# Changing an antibody Fv against a DUF3024 protein

The target is a DUF3024 domain-containing protein from Bacillales.

Target sequence: MDPFTVRRLEKILDGYIEAKVPQGMRASIRLIYEWEGDVLTLCERRLSYPELGWSRADIVQFRLEAGGWCVYAKGEDGSFMPVSAIEPDPDFERQLEQVELDPEGLFWIS

Starting Fv, numbered sequentially along each chain: VH: QITLKESGPTLVKPTQTLTLTCTFSGFSAWQVGTRDSWIRQPPGKALEWLALIFWSGPKANNPSLKSRLTVTKDTSKNQVVLTMTNMDPVDTATYYCARSAKISPIEYWGQGTLVTVSS VL: DIQMTQSPSSLSTSVGDRVTITCRASQGNPYGPAWYQQKPGKAPKLLIYEGSNLESGVASRFSGSGSGTDFTFTISSLQPEDVATYFCQQNYNSRFTFGQGTKLEIK

A model of the two together, with the target as the first chain:
Amino acid sequence: MDPFTVRRLEKILDGYIEAKVPQGMRASIRLIYEWEGDVLTLCERRLSYPELGWSRADIVQFRLEAGGWCVYAKGEDGSFMPVSAIEPDPDFERQLEQVELDPEGLFWIS
Amino acid sequence: QITLKESGPTLVKPTQTLTLTCTFSGFSAWQVGTRDSWIRQPPGKALEWLALIFWSGPKANNPSLKSRLTVTKDTSKNQVVLTMTNMDPVDTATYYCARSAKISPIEYWGQGTLVTVSS
Amino acid sequence: DIQMTQSPSSLSTSVGDRVTITCRASQGNPYGPAWYQQKPGKAPKLLIYEGSNLESGVASRFSGSGSGTDFTFTISSLQPEDVATYFCQQNYNSRFTFGQGTKLEIK
């Protein structure tokens, strides 16, 4: 994926993260993202006890495929599976809003 | 100055379809995460969320009313439209449109419009 | 979805008193609720967002606190203009869930 597209997607996602995590909670809760090729993983990290360090939970994966951005969630076995209620879409912003909508309750309900 | 205004009928007969329009003015550009909602409040009762639509298209209806509700938007007119079918006297309420510019809160509310459903 | 249970349903107290309203979520919520004031015949007004953040232009006598499932809204010194119904709201997965409301009166 070209560097200008990566930079644009990161700017969109940084804005979403800024809005998603309350300022008063950022000392103990953080949202981060990681690239692996054309796969973007959004992760939540938590600090329960300072001695134990930061935990990690993968929330959602965005994969660029032939039909556009596909949205994946972790199943019970820990593997990522496509979310059937979210169709593939070339528009990353629309897919990010689908994740916020969370039609199957897979991302933000713990 | 940012304003939201609901428009549509104030009296509806049972079984009829209600159409309400929300018109937005004074807002700058749409951005990711901005969403518009319809919320109602029966007289003296709690607020009930009805539907929402994001600026880029994703939308959802309250599951208890899902088949009765349609939400659409016209970004060229800065309008969001709610259609609610098969109205009943229990649907008598003040109907609000609202905008969330942040993920969590509803920062902007219309004045509301009372819709009375009576035979 | 998260259910929001609010108490008390009504409260009558004196000017200058401290007012405390609670809201309990059916599940833990790290992001915290919003709190609204609604005067008769008016739309709700946002006071507190994300549990404890004061909305711009809102008086400092209003505050929010709490964590996990239990959240508190406080008016440190009740003023005559604070007569209203107050309610909490959770925006979990973009679906709004509202508390039942607390009607606040001055005796």

All structures here are computed, and every effect on binding is a prediction rather than a measurement.

## Round 1: VH F54R + VL N93F

In the starting design, our first template, VH Phe54 lies against target Glu97, Glu100 and Leu101, while VL Asn93 touches target Ile109. With arginine and phenylalanine in their places, predicted affinity falls sharply, and the pair is discarded.

The variant cannot be placed reliably on the target, so its contacts are unknown. Losing the aromatic cover over target Leu101 may matter, but either change could be responsible.

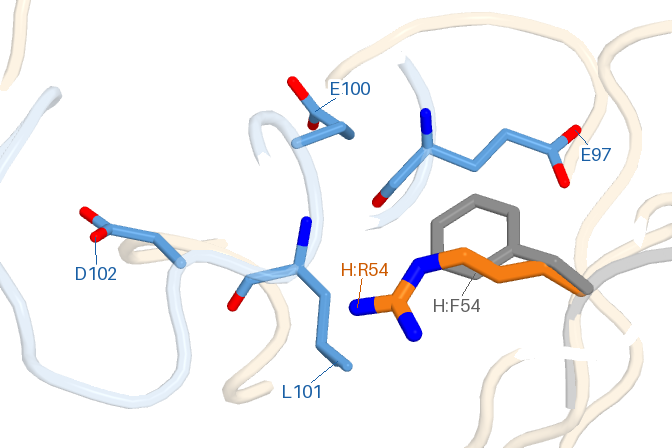
VH F54R, overlaid on the template's pose, with the old side chain gray, the new one orange and target Glu97, Glu100, Leu101 and Asp102 blue. Dashes in these pictures mark polar contacts in a single prediction; only those that persist from model to model count as bonds in the text.

## Round 2: VH P58T + VL Y92V

VH Pro58, in CDR-H2, rests on target Arg94 and Gln98. VL Tyr92, in CDR-L3, contacts target Trp108 and Ile109 and hydrogen-bonds to the Trp108 backbone. The calculation favors the pair of changes, which enters the template.

VH Thr58 hydrogen-bonds to target Glu97, while VL Val92 keeps only the contact with target Ile109. Proline cannot donate a hydrogen bond, so supplying a donor beside a carboxylate plausibly helps, although the valine may also contribute.

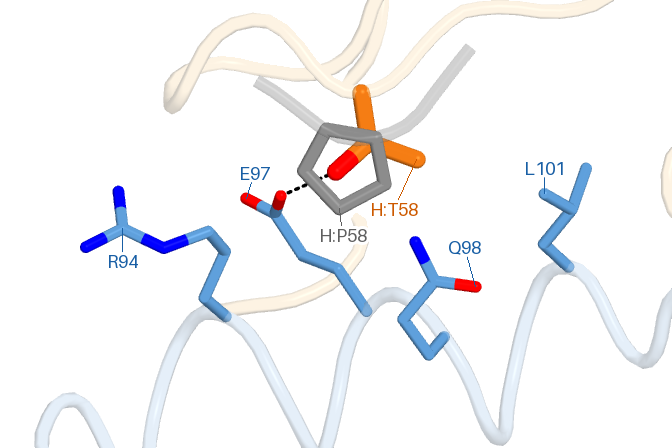
VH P58T with target Arg94, Glu97, Gln98 and Leu101.

## Round 3: VL S94V

In the template, VL Ser94 of CDR-L3 hydrogen-bonds to the backbone of target Glu100 and touches Leu101. Valine is predicted to be harmful, so serine stays.

VL Val94 still touches target Leu101 and forms a main-chain hydrogen bond with it, but has no hydroxyl to offer Glu100. A branched, nonpolar group may fit poorly so near the target's polar backbone.

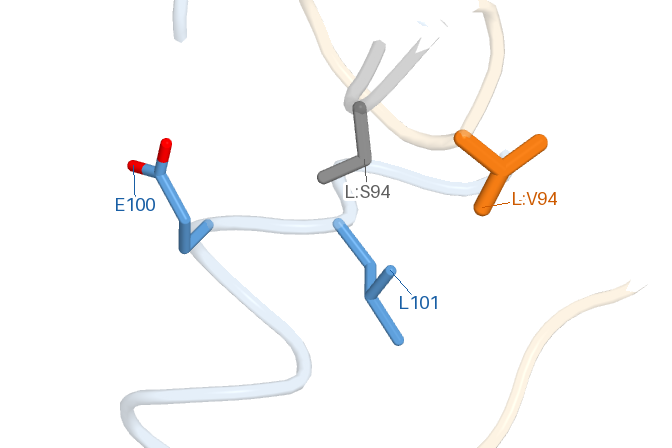
VL S94V beside target Glu100 and Leu101.

## Round 4: VL S94I

The same serine, next to target Glu100 and Leu101, now becomes isoleucine. Predicted affinity falls, and the template is unchanged.

VL Ile94 presses against both target residues without hydrogen-bonding to either. Together with valine, this suggests that extra hydrophobic surface is a poor substitute for a small polar side chain here.

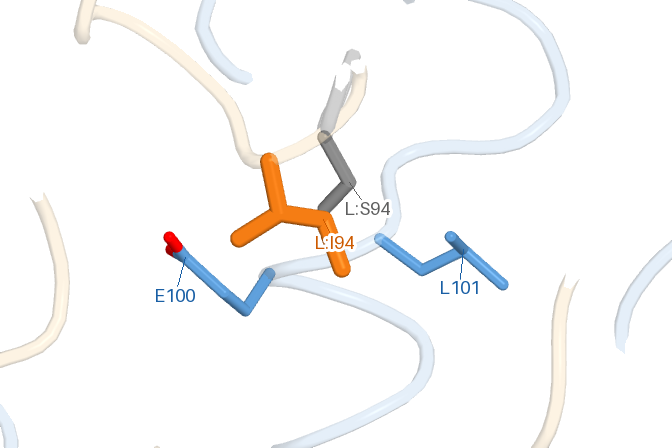
VL S94I beside target Glu100 and Leu101.

## Round 5: VL Y49R

VL Tyr49 is a framework residue that only grazes target Pro22. Arginine is predicted to be harmless, but brings no gain and is not kept.

VL Arg49 finds no lasting partner on the target. The position probably lies too near the edge of the interface for its charge to matter.

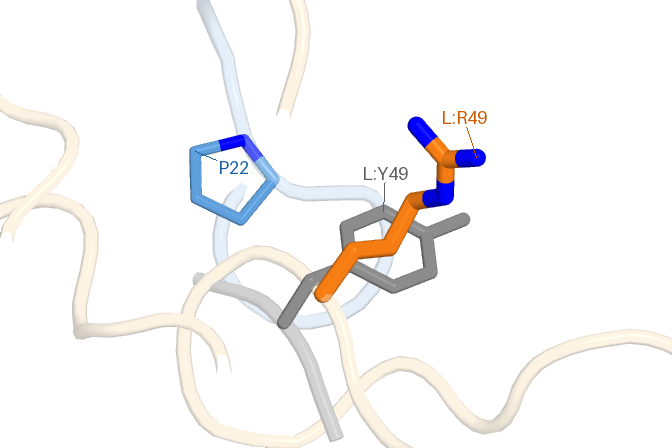
VL Y49R with target Pro22.

## Round 6: VH G57D + VH I103L + VL N93R

VH Gly57 has no consistent target contact, whereas VH Ile103, in CDR-H3, sits among target Tyr16, Ala19, Lys20 and Glu100. VL Asn93 brushes target Leu101, Asp102, Gly105 and Ile109. Predicted affinity rises, and all three changes join the template.

VH Asp57 just reaches target Glu97, VH Leu103 keeps the same neighbors, and VL Arg93 settles against target Gly105 and Ile109. Arginine's length and charge may suit this acidic target loop, or leucine may fit its site better. The round cannot separate these effects.

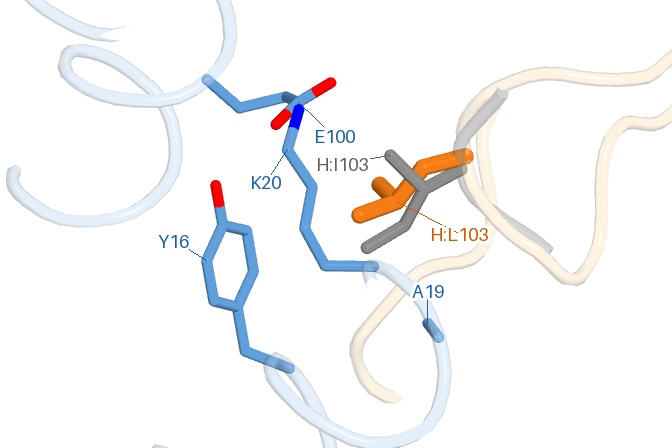
VH I103L among target Tyr16, Ala19, Lys20 and Glu100.

## Round 7: VL Y49L

In the updated template, VL Tyr49 lies more firmly against target Pro22. Leucine leaves predicted affinity about level, and tyrosine remains.

VL Leu49 makes no stable contact with the target. As with arginine, giving up the ring's contact with the proline appears to cost little.

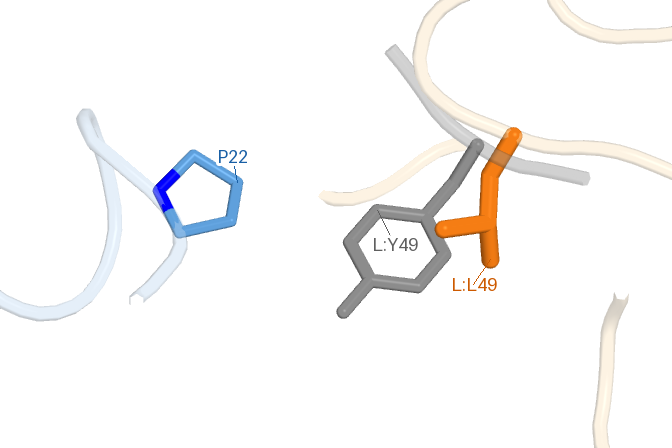
VL Y49L with target Pro22.

## Round 8: VH T58Y

VH Thr58 touches target Glu97 and hydrogen-bonds to it through both backbone and side chain. Tyrosine is strongly disfavored by the calculation, so threonine is retained.

VH Tyr58 leaves Glu97, instead hydrogen-bonding to target Gln98 and lying against Gln98 and Leu101. Both side chains carry a hydroxyl, but tyrosine holds it much farther from the backbone. The likely requirement is a donor at the distance Glu97 needs, which neither tyrosine nor the original proline provides.

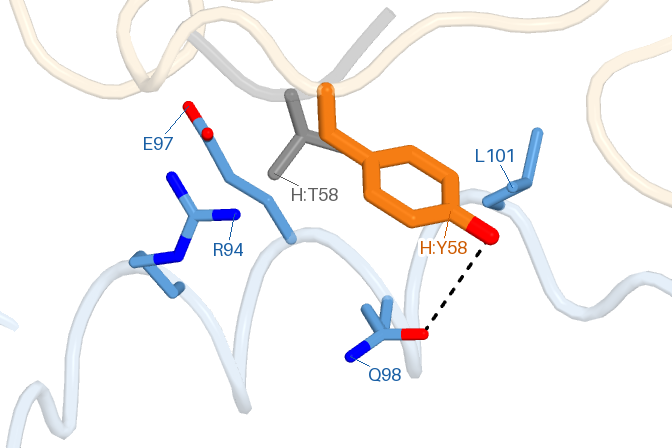
VH T58Y with target Arg94, Glu97, Gln98 and Leu101.

## Round 9: VH S56R

VH Ser56, in CDR-H2, reaches target Glu97 through a hydrogen bond from its own backbone. Arginine is predicted to be helpful and becomes part of the template.

VH Arg56 keeps that bond, lies along target Glu93 and Glu97, and forms salt bridges with Asp91 and Glu93. Because the change comes alone, the gain belongs to it. Attraction to the acidic cluster presumably outweighs repulsion from nearby target Arg94.

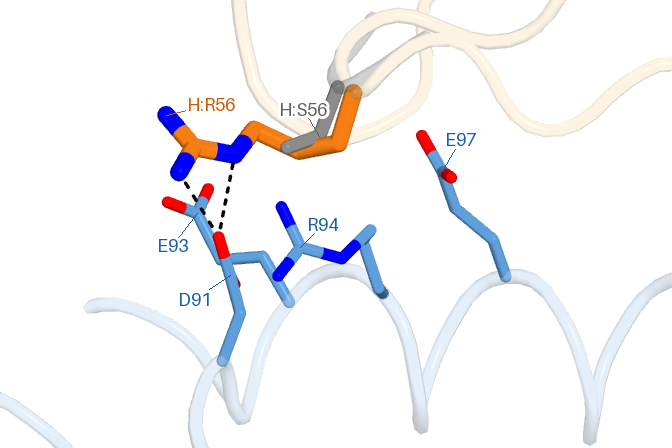
VH S56R with target Asp91, Glu93, Arg94 and Glu97.

## Round 10: VL Q27H + VL P30T

In CDR-L1, VL Gln27 skims target Ile109, and VL Pro30 rests on target Trp108 and Ser110. The calculation is indifferent to the pair of changes, and neither is adopted.

VL His27 has no persistent contact, while VL Thr30 hydrogen-bonds to the backbone of target Trp108. The new polar bonds may roughly repay the loss of proline's packing.

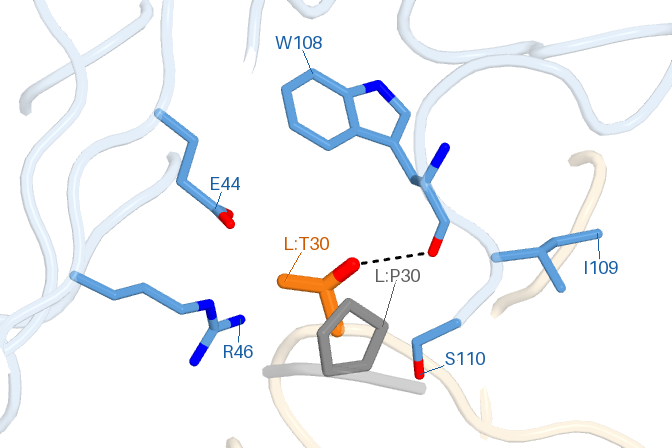
VL P30T with target Glu44, Arg46, Trp108, Ile109 and Ser110.

## Round 11: VH W55S + VL P30G + VL Y31R

VH Trp55 hydrogen-bonds to target Glu93 and Glu97 and covers the latter. VL Pro30 contacts target Trp108 and Ser110. VL Tyr31 nestles among target Lys20, Met25, Ile29 and Trp108 and hydrogen-bonds to Glu44. Together the changes are predicted to be harmful, and the template stands.

VH Ser55 bonds to target Glu97 but not Glu93, VL Gly30 scarcely reaches target Ser110, and VL Arg31 brings positive charge close to target Lys20. VH Arg56 also loses its salt bridge to target Glu93. Lost packing and charge repulsion are both plausible causes, with no single change isolated.

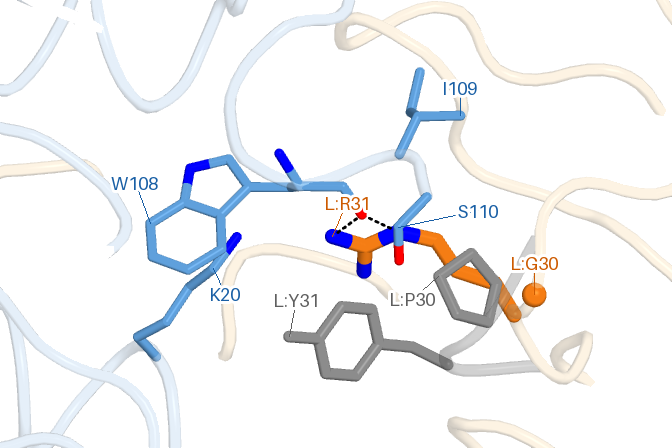
VL Y31R + VL P30G, with the earlier binder overlaid on the new pose, near target Lys20, Trp108, Ile109 and Ser110.

## Round 12: VH D57T

VH Asp57 makes only glancing contact with target Glu97. With threonine, predicted affinity holds steady, so aspartate stays.

VH Thr57 touches target Arg94 and bonds to Glu97 through its backbone, while VH Trp55 loses its own backbone bond to that glutamate. Contacts seem to be redistributed with little net benefit, and a negative charge looks unnecessary here.

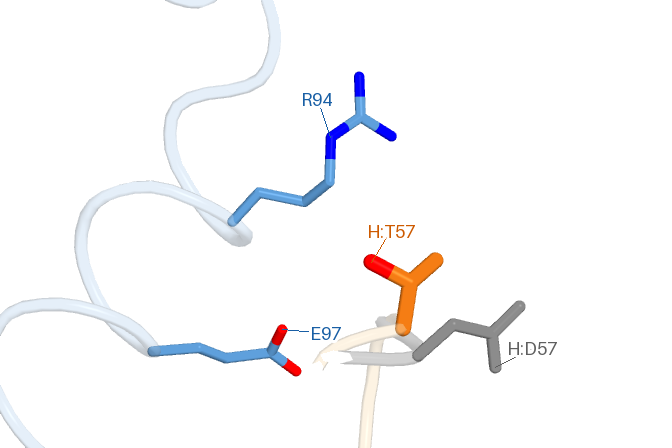
VH D57T beside target Arg94 and Glu97.

## Round 13: VL Q27M

VL Gln27, which lightly touches target Ile109, becomes methionine. The change is predicted to be harmless but no better, and is set aside.

VL Met27 fits against target Ile109, but VL Arg93 loses its contact there. One contact may simply replace the other.

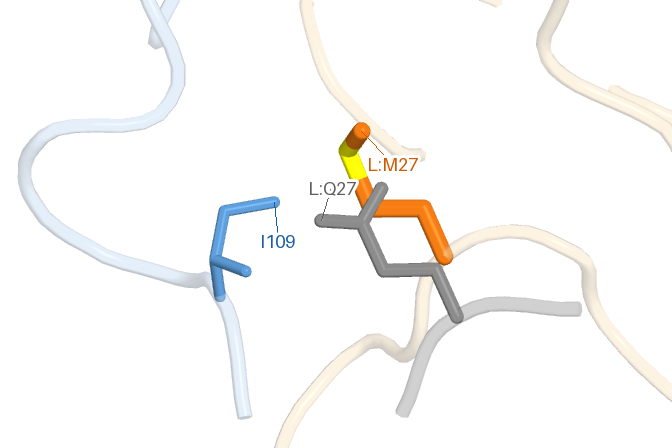
VL Q27M beside target Ile109.

## Round 14: VH L103F + VL G28Q

VH Leu103 contacts target Tyr16, Ala19, Lys20 and Glu100, and VL Gly28 grazes target Ile109 and Ser110. The calculation disfavors this pair of changes, and both are dropped.

VH Phe103 retains target Tyr16 and Ala19 but loses Lys20 and Glu100, while VL Gln28 merely brushes target Ser110. The salt bridge from VH Arg56 to target Glu93 also disappears. A rigid ring may fit between these target helices less well than leucine, although the glutamine could share the blame.

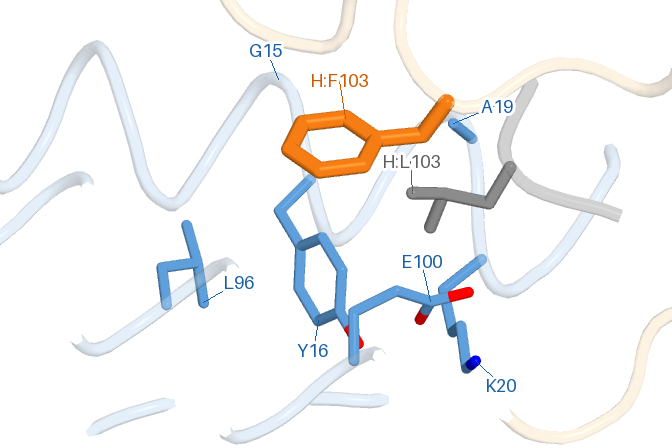
VH L103F among target Gly15, Tyr16, Ala19, Lys20, Leu96 and Glu100.

## Round 15: VL P30H

VL Pro30, lying on target Trp108 and Ser110, now becomes histidine. Predicted affinity hardly moves, and the template keeps proline.

VL His30 hydrogen-bonds with target Glu44, Arg46 and the backbones of Trp108 and Ile109, and lies along Trp108 through Ser110. These richer contacts do not explain the flat outcome.

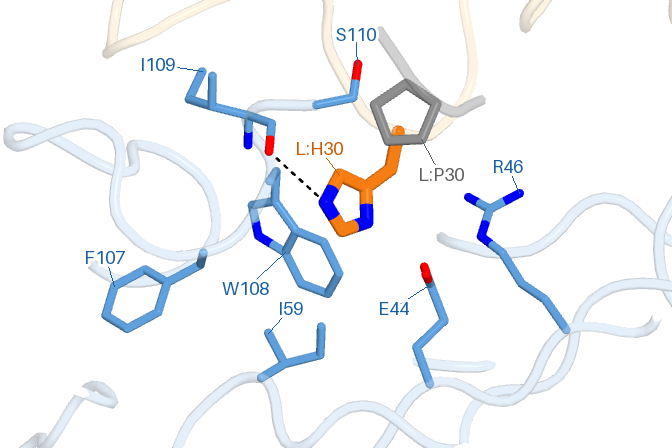
VL P30H with target Glu44, Arg46, Ile59 and Phe107 through Ser110.

## Round 16: VH F54N + VH W55R + VL E50M

VH Phe54 covers target Glu97, Glu100 and Leu101, and VH Trp55 bonds to target Glu93 and Glu97. VL Glu50, in CDR-L2, touches target Pro22 and Met25. When all three are replaced, predicted affinity falls, so none of the changes carries forward.

VH Asn54 hydrogen-bonds to target Glu97 but gives up Glu100 and Leu101, and VL Met50 keeps the same partners. VH Arg55 forms a salt bridge with target Glu93, while VH Arg56 loses its own bridge there and its hold on target Glu97. The adjacent arginines may compete, and lost aromatic packing may add to the cost, but the changes cannot be judged separately.

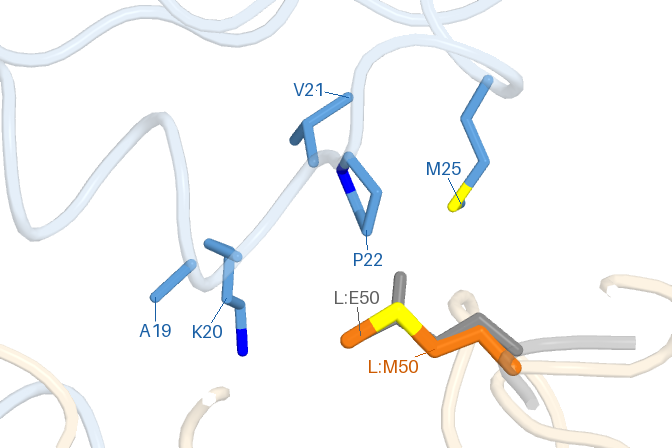
VL E50M with target Ala19, Lys20, Val21, Pro22 and Met25.

## The final design

The best design is the template from round 9, carrying VH S56R + G57D + P58T + I103L and VL Y92V + N93R. The calculation favors it over the start by a wide margin and predicts its interface confidently.

Final sequence: VH: QITLKESGPTLVKPTQTLTLTCTFSGFSAWQVGTRDSWIRQPPGKALEWLALIFWRDTKANNPSLKSRLTVTKDTSKNQVVLTMTNMDPVDTATYYCARSAKLSPIEYWGQGTLVTVSS VL: DIQMTQSPSSLSTSVGDRVTITCRASQGNPYGPAWYQQKPGKAPKLLIYEGSNLESGVASRFSGSGSGTDFTFTISSLQPEDVATYFCQQNVRSRFTFGQGTKLEIK

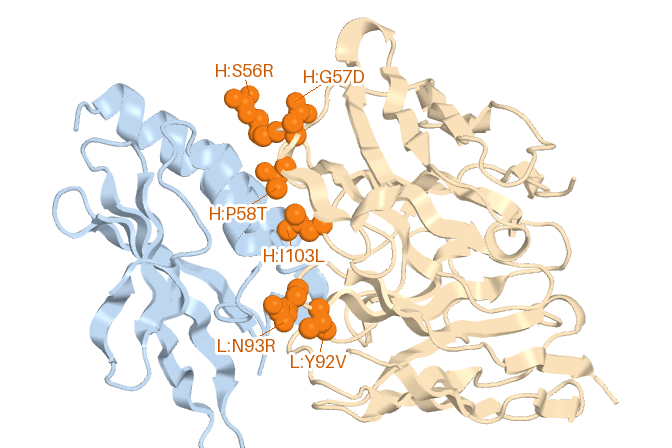
The whole final complex, with the target pale blue, the binder pale orange and side chains that differ from the start as orange spheres.

## What this target wants from a binder

The clearest predicted preferences lie where CDR-H2 meets the acidic target stretch from Asp91 to Glu100. The predictions favor a long, positive side chain at VH 56, reaching target Asp91 and Glu93, and a short hydrogen-bond donor at VH 58, facing target Glu97. At VL 94 they favor small, polar serine. Its size may matter more than its bond to target Glu100, which vanishes without penalty in rounds 12, 13 and 15.

Less certainly, because the changes come in groups, they favor aromatics at VH 54, VH 55 and VL 31, aliphatic leucine at VH 103, and valine and arginine at VL 92 and 93, against target Ile109. VH 57 and VL 27, 30 and 49 tolerate some variation, but added contacts there bring no predicted gain.

The predictions argue against tyrosine at VH 58 and branched hydrophobic residues at VL 94. More tentatively, they also discourage a ring at VH 103, a positive charge at VL 31 beside target Lys20, and trading the CDR-H2 aromatics for small polar or charged side chains.